# An antibody Fv against Pontibacterium TusC

The starting design was a 235-residue antibody Fv that sat on a largely helical face of the sulfurtransferase complex subunit TusC from Pontibacterium.

Target sequence: MPDKKKVLIINRRAPYGRSNARDSLDVALTCGVFEMPISILFADDGVFQLIGNHQAGDIGQKNLSANLAALPMYDIDQLFVCTESLNTHGLTFDSLEHSATQLDQTAIQQLIQDHDVVLTF

Starting design: VH: EVQLVESGGGLVKPGGSLRLSCAASGFDISLFIIHWVRQAPGKGLEWVSSIFEILDRIYYADSVKGRFTISRDNSGNSLFLQMNSLRVEDTAVYYCARLPVRRRSGDDRTYLVNWGQGTLVTVSS VL: QSVLTQTPSASGTPGQRVTISCSGSRSIIGDNYMYWFQQFPGAAPQLLIYRDNNRLSGVPARFSGSKSDTSASLAISGLRSEDEAHYYCAARVGSGLSEVFGGGTKVTVL

The two are predicted to dock like this:
Amino acid sequence: MPDKKKVLIINRRAPYGRSNARDSLDVALTCGVFEMPISILFADDGVFQLIGNHQAGDIGQKNLSANLAALPMYDIDQLFVCTESLNTHGLTFDSLEHSATQLDQTAIQQLIQDHDVVLTF
Amino acid sequence: EVQLVESGGGLVKPGGSLRLSCAASGFDISLFIIHWVRQAPGKGLEWVSSIFEILDRIYYADSVKGRFTISRDNSGNSLFLQMNSLRVEDTAVYYCARLPVRRRSGDDRTYLVNWGQGTLVTVSS
Amino acid sequence: QSVLTQTPSASGTPGQRVTISCSGSRSIIGDNYMYWFQQFPGAAPQLLIYRDNNRLSGVPARFSGSKSDTSASLAISGLRSEDEAHYYCAARVGSGLSEVFGGGTKVTVL
Repeated sequence: MPDKKKVLIINRRAPYGRSNARDSLDVALTCGVFEMPISILFADDGVFQLIGNHQAGDIGQKNLSANLAALPMYDIDQLFVCTESLNTHGLTFDSLEHSATQLDQTAIQQLIQDHDVVLTF
Repeated sequence: EVQLVESGGGLVKPGGSLRLSCAASGFDISLFIIHWVRQAPGKGLEWVSSIFEILDRIYYADSVKGRFTISRDNSGNSLFLQMNSLRVEDTAVYYCARLPVRRRSGDDRTYLVNWGQGTLVTVSS
Repeated sequence: QSVLTQTPSASGTPGQRVTISCSGSRSIIGDNYMYWFQQFPGAAPQLLIYRDNNRLSGVPARFSGSKSDTSASLAISGLRSEDEAHYYCAARVGSGLSEVFGGGTKVTVL
């Protein structure tokens, strides 16, 4: 079996007001179904996707928090969060509802270099 | 305990309809791809349909498109397969299944896979 | 016709090696992970091999899988009477979530 391309998704948008978070989740789960290696980095306003209390009615979408909980079921457990983005928004790592590994800017650069395809949402 | 249980099979004349049910226990059916797979008597396995509720994706085999419809039980952990315009060649045991979903854990890379026991649909005059 | 073609039957005596073949296009076999299911009479299929050549936990070591771009194989070394069953190759294919199964191979233990 030839090695599959390694995919990195970078989520930069909050989970409300736009469909970016749902579109990113669609790509991630589809990659997982086809067993493509995938990592997800949450940066900028995207860090809010890792905070609880998303309500489907409030964002006009399916329950994003419940859907993010499905990622480990599809072997998508390489989740990363930008430390600078957390600090900028006054969020603590302990406030996140989902497991992620904090990365500084140097580690983010290395993460990007380690992947064959990078998609930004 | 993880289980999938099919029901609703029976004898029906060509052109008739049946609705099959697939009830799940031990896991949230909405988080996984669930398949309908059928097996005619003495024959092999044939994929019929799939649903991935998280992504609002439903797929059908060409042989059943336009005649079969998957839907979700709004109040339960179940799926339905509505079968219309049934033909003799639709005669089969119908399984619902959670087919392999990769899960990495330690040294044991166990795939999640579950099949129901099946429900027989017989289409004959 | 199934797009995955299996030999319809195979047989051997206890202790022998039996090989089951599954043929198809590169776009199905070469480009996708192959799975093997075992089905006993009156029962639902059970997963045996995943990702071409990995045994599911609890599957005896005498079962092994392999593949090339257009063929996949399941081998049973040291055949036992309890291995008498139907065996199916399968792949997840297409842009959607569809599955393709081979036509099945009946293994008979003589």

Every structure and binding outcome here came from computation, not measurement. Numbering runs sequentially along each chain.

Heavy-chain Phe32, Ile33, Phe52, Ile54, Leu55 and Val101 covered a patch formed mainly by target Leu29, Val33, Met73 and Tyr74. Heavy-chain Asp56 and Arg57 formed salt bridges with target Arg22 and Asp26, respectively. Heavy-chain Arg102 and Arg104 paired with target Asp75, and light-chain Arg51 with target Glu35.

## Heavy-chain isoleucine 54 to asparagine

Changing isoleucine 54 to asparagine was predicted to leave the Fv binding far less tightly. In CDR-H2, Ile54 had rested against target Leu29 and Asn67. The mutant could not be placed reliably, perhaps because a polar amide suited that partly hydrophobic spot poorly.

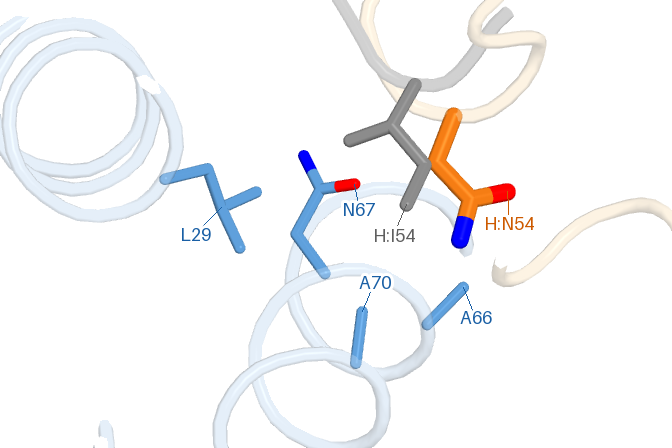
Heavy-chain isoleucine 54 (gray) to asparagine (orange), with target Leu29, Ala66, Asn67 and Ala70 in blue. Each close-up shows one of several predicted models, with close polar atoms joined by dashes; the description keeps to bonds found in a majority of the models.

## Heavy-chain phenylalanine 52 to isoleucine, light-chain arginine 92 to asparagine

With these mutations, the modelled hold on the target loosened sharply. Heavy-chain Phe52 had touched target Leu29 and Tyr74, while light-chain Arg92 had lain against target Val33 and hydrogen-bonded to its backbone. No trustworthy pose emerged, and either loss could have been responsible.

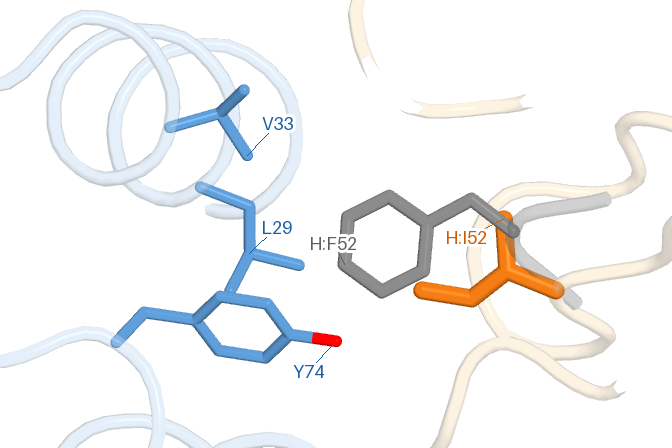
Heavy-chain phenylalanine 52 to isoleucine, with target Leu29, Val33 and Tyr74.

## Heavy-chain arginine 109 to alanine, light-chain tyrosine 33 to isoleucine

Compared with the incumbent, this mutant gained predicted affinity and took its place. Light-chain Tyr33 had contacted target Lys4 and Glu35, whereas isoleucine met Glu35 and Phe34, a plausible hydrophobic partner. Light-chain Tyr50 replaced heavy-chain Tyr111 in hydrogen-bonding to target Glu35. Heavy-chain position 109 made no stable contact before or after, but an indirect contribution could not be excluded.

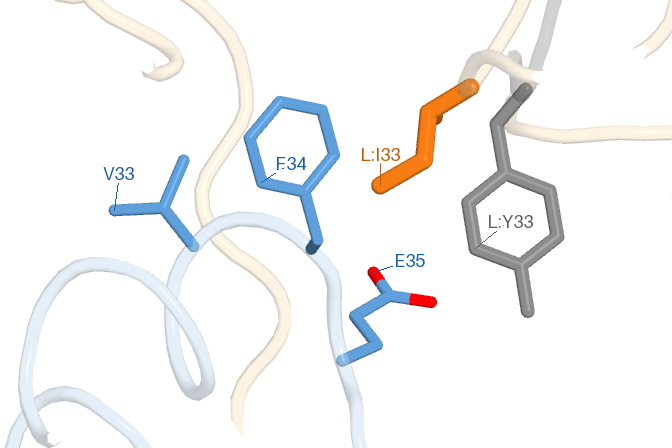
Light-chain tyrosine 33 to isoleucine, with the old binder overlaid on the new pose beside target Val33, Phe34 and Glu35.

## Heavy-chain phenylalanine 32 to isoleucine

Phenylalanine 32 was changed to isoleucine, and the computed outcome was an improvement that was carried forward. Both side chains touched target Met73, but their CDR-H1 neighbours rearranged. The backbone hydrogen bond to target Tyr74 passed from heavy-chain Leu31 to Ile33, and Leu31 reached target Ala69. Although heavy-chain Ile33 left target Val33 and heavy-chain Arg103 left target Met73, the smaller residue may have let the loop settle better.

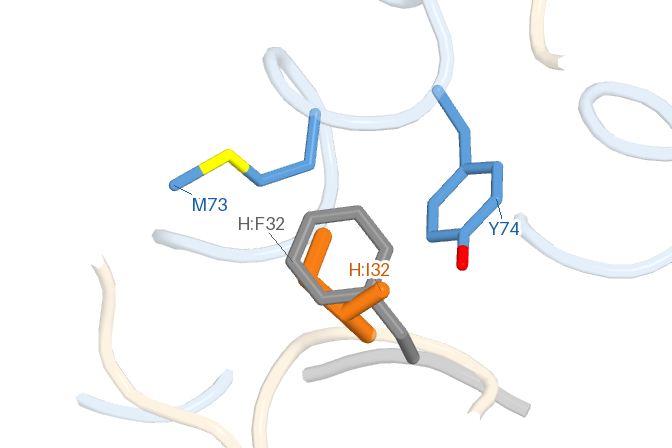
Heavy-chain phenylalanine 32 to isoleucine, with target Met73 and Tyr74.

## Heavy-chain isoleucine 33 to aspartate and phenylalanine 52 to tryptophan

For this pair, predicted binding improved, and the mutant became the incumbent. Heavy-chain Asp33 kept the backbone hydrogen bond to target Tyr74 and added a side-chain one. The larger ring of heavy-chain Trp52 reached target Val33 as well as Leu29 and Tyr74. Either gain may have outweighed the losses: heavy-chain Ile54 left target Leu29, and light-chain Arg92 gave up its hydrogen bond.

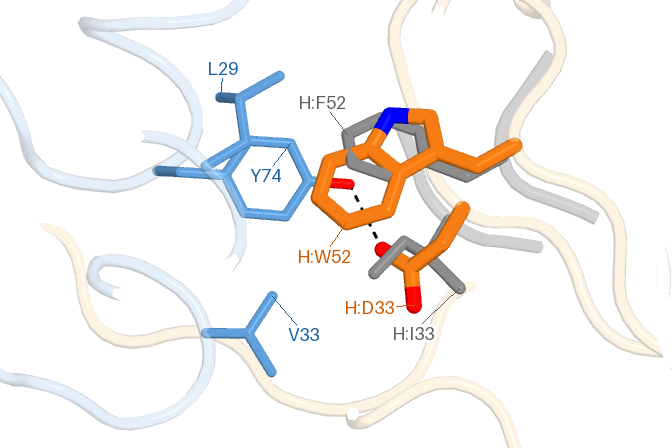
Heavy-chain isoleucine 33 to aspartate and phenylalanine 52 to tryptophan, with target Leu29, Val33 and Tyr74.

## Heavy-chain isoleucine 54 to threonine and leucine 55 to phenylalanine

Together, these mutations were predicted to leave binding much weaker. Heavy-chain Ile54 had met target Asn67, and heavy-chain Leu55 had nestled among target Leu25, Asp26 and Leu29. Lost hydrophobic surface or an ill-fitting ring were both possible causes, but the mutant gave no dependable pose to examine.

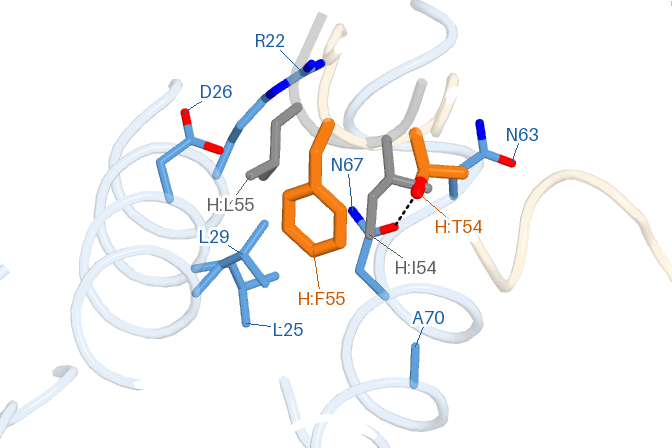
Heavy-chain isoleucine 54 to threonine and leucine 55 to phenylalanine, with target residues including Leu25, Asp26, Leu29 and Asn67.

## Heavy-chain leucine 31 to glutamate and arginine 57 to leucine

With this pair, the computed grip loosened greatly, and the Fv's placement became uncertain. Heavy-chain Leu31 had covered target Ala69, Ala70 and Met73, and heavy-chain Arg57 had paired with target Asp26. The mutant put a charge at a nonpolar contact and removed a salt-bridge partner, either of which could have hurt.

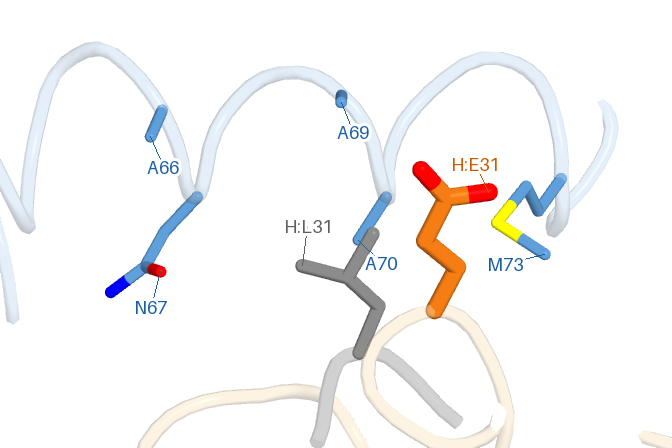
Heavy-chain leucine 31 to glutamate, overlaid on the earlier pose beside target Ala66, Asn67, Ala69, Ala70 and Met73.

## Heavy-chain leucine 31 to tyrosine and arginine 103 to isoleucine

Against the incumbent, this mutant showed about the same predicted affinity and was not kept. Heavy-chain Tyr31 retained leucine's contacts and added target Asn67. Heavy-chain Arg103 had only grazed target Pro72 and Asp75, while isoleucine leaned on target Met73. These gains may have been offset when heavy-chain Arg104 lost its salt bridge and backbone hydrogen bond to target Asp75.

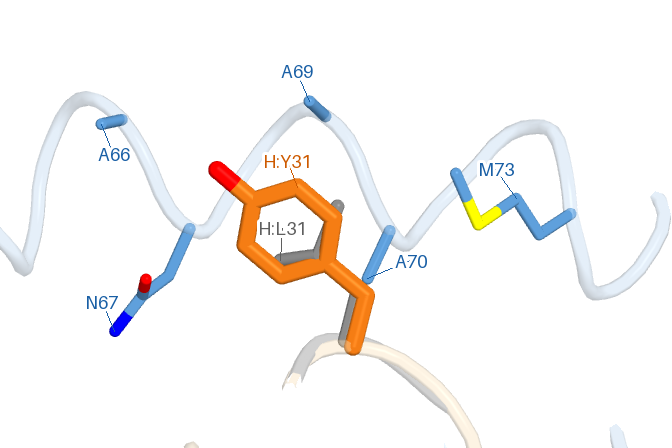
Heavy-chain leucine 31 to tyrosine, with target Ala66, Asn67, Ala69, Ala70 and Met73.

## Heavy-chain phenylalanine 27 to tyrosine and tryptophan 52 to phenylalanine

These mutations were made together, and the outcome for modelled binding was a steep decline. Heavy-chain position 27 lost a marginal contact with target Met73. Heavy-chain Phe52 kept target Leu29 but not Val33 or Tyr74, and in the shifted pose heavy-chain Leu31 left its patch. Phenylalanine had reached target Tyr74 in the starting design, so tryptophan may have mattered more after the intervening mutations, though its effect was not isolated.

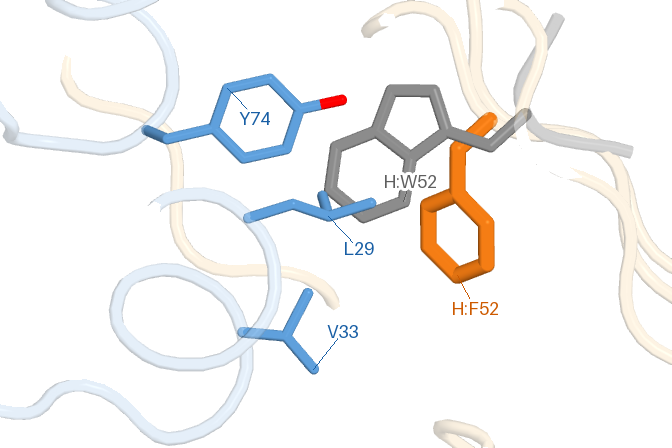
Heavy-chain tryptophan 52 to phenylalanine, with target Leu29, Val33 and Tyr74.

## Heavy-chain leucine 31 to glutamate

For leucine 31 to glutamate alone, predicted binding worsened severely. Unlike leucine on target Ala69, Ala70 and Met73, glutamate found no lasting partner. The pose moved, bringing heavy-chain Ile54 into wider contact but pulling heavy-chain Ile32 off target Met73 and Tyr74 and breaking the backbone hydrogen bond from heavy-chain Asp33. The cost of burying a carboxylate against nonpolar residues was a likely cause.

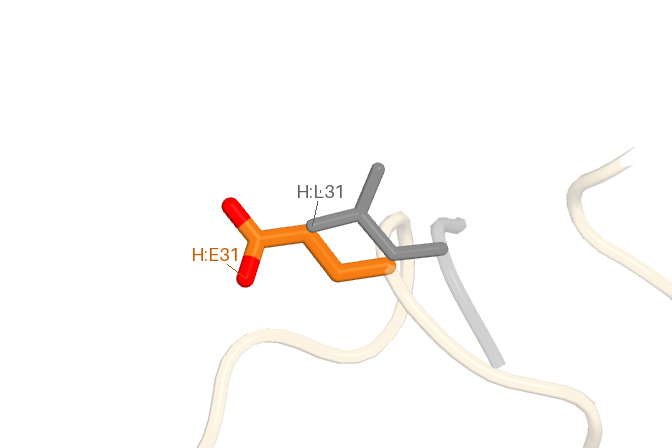
Heavy-chain leucine 31 to glutamate, with the old binder overlaid on the new pose and no target residue near enough to draw.

## Heavy-chain isoleucine 54 to threonine

By itself, isoleucine 54 to threonine was predicted to leave the Fv bound far more weakly. Isoleucine had lain against target Asn67, whereas the mutant had no credible pose. Threonine keeps the branching but is smaller and polar, so together with the asparagine result, this suggested a need for hydrophobic bulk.

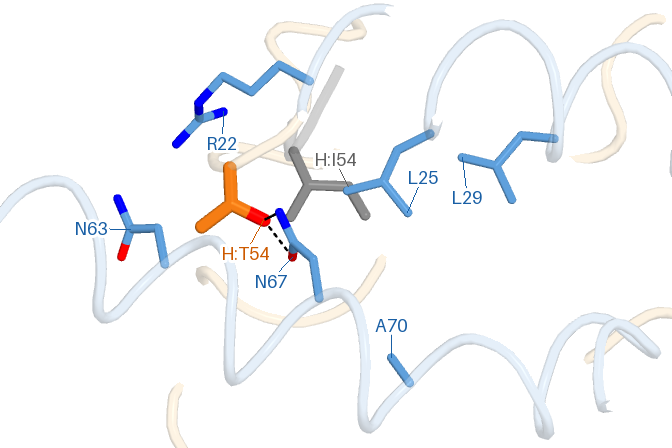
Heavy-chain isoleucine 54 to threonine, with target residues including Leu25, Leu29, Asn67 and Ala70.

## Light-chain glycine 96 to leucine

With glycine 96 to leucine, the expected hold was essentially unchanged, and the incumbent stayed. Glycine had skimmed target Val33 and Phe34, and leucine made no consistent contact. Heavy-chain Arg103 gained a hydrogen bond to the backbone of target Pro72, without evident benefit.

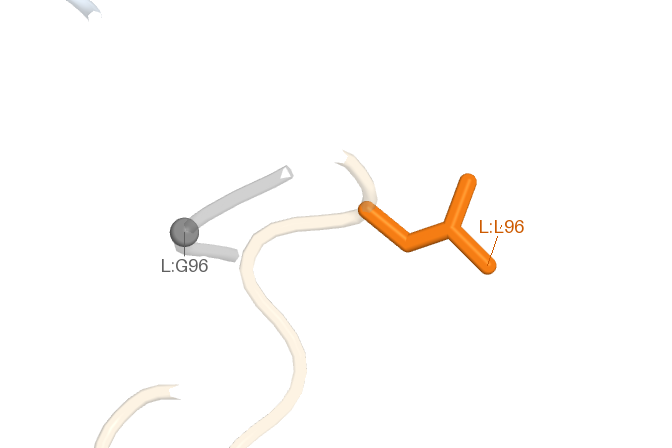
Light-chain glycine 96 to leucine, with the old binder overlaid on the new pose and no target residue within drawing range.

## Heavy-chain leucine 112 to methionine

Relative to the incumbent, leucine 112 to methionine showed no clear change in computed affinity and was not retained. Leucine had merely brushed target Met73, and methionine did not engage the target steadily, suggesting a peripheral position.

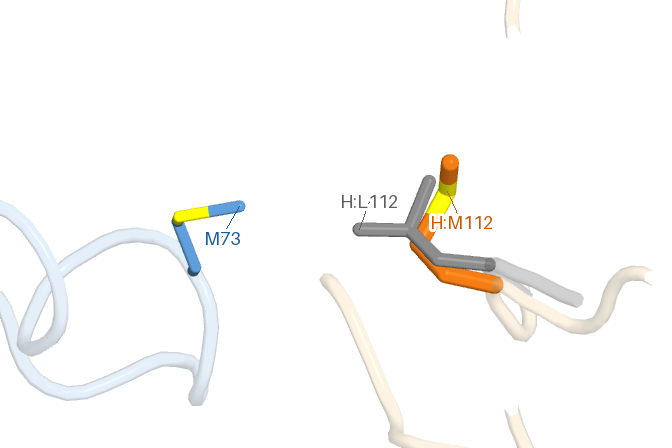
Heavy-chain leucine 112 to methionine, with target Met73.

## Heavy-chain arginine 102 to glycine

Arginine 102 was changed to glycine, and the predicted outcome was a decline. In CDR-H3, arginine had formed salt bridges with target Glu35 and Asp75, while glycine scarcely reached target Gly32 and Glu35. Light-chain Tyr50 also lost target Glu35, and light-chain Ile33 lost target Phe34. The arginine probably both matched the acidic patch and steadied nearby contacts.

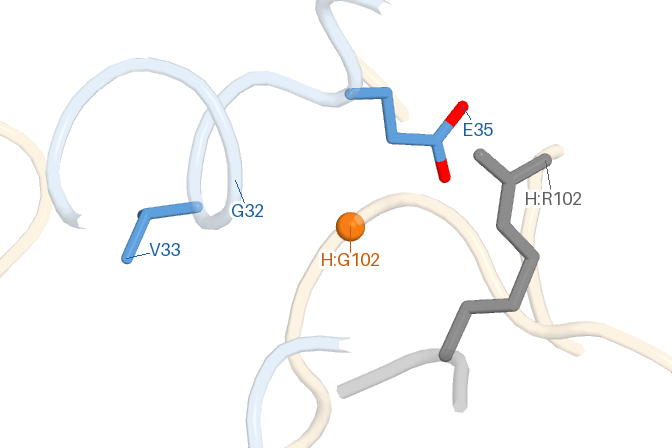
Heavy-chain arginine 102 to glycine, with the old binder overlaid on the new pose beside target Gly32, Val33 and Glu35.

## The final design

Final sequence: VH: EVQLVESGGGLVKPGGSLRLSCAASGFDISLIDIHWVRQAPGKGLEWVSSIWEILDRIYYADSVKGRFTISRDNSGNSLFLQMNSLRVEDTAVYYCARLPVRRRSGDDATYLVNWGQGTLVTVSS VL: QSVLTQTPSASGTPGQRVTISCSGSRSIIGDNIMYWFQQFPGAAPQLLIYRDNNRLSGVPARFSGSKSDTSASLAISGLRSEDEAHYYCAARVGSGLSEVFGGGTKVTVL

The best design carried heavy-chain phenylalanine 32 to isoleucine, isoleucine 33 to aspartate, phenylalanine 52 to tryptophan and arginine 109 to alanine, plus light-chain tyrosine 33 to isoleucine. It was predicted to bind far better than the start, with a confidently modelled interface.

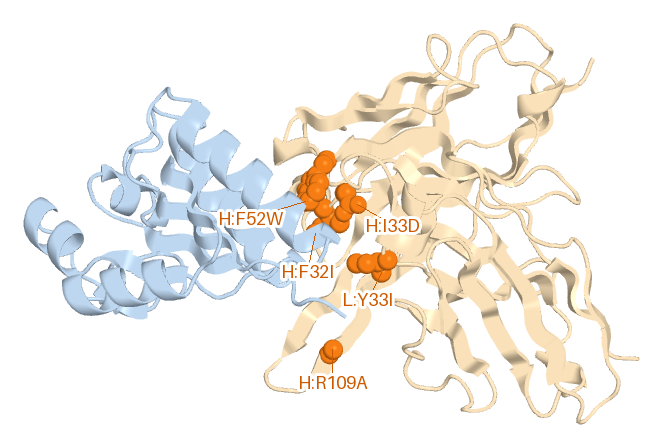
The final complex, with the target pale blue, the binder pale orange and the mutated side chains as orange spheres.

## What the predictions favored

The predictions favored hydrophobic cover over the target's helices: heavy-chain Leu31 on target Ala69, Ala70 and Met73, isoleucine rather than phenylalanine at heavy-chain 32, and isoleucine at heavy-chain 54. Tyrosine was tolerated at heavy-chain 31 in a double mutant. Also favored, though only within paired mutations, were a broad aromatic at heavy-chain 52, a hydrogen-bond acceptor for target Tyr74 at heavy-chain 33, and an aliphatic residue at light-chain 33.

Around this core, the favored design matched the target's charges. The clearest case was heavy-chain Arg102 between target Glu35 and Asp75, while the salt bridges of heavy-chain Asp56, Arg57 and Arg104 and light-chain Arg51 were never tested singly. The changes to avoid were a negative charge at heavy-chain 31, a small polar residue at heavy-chain 54, and removal of the arginine side chain at heavy-chain 102.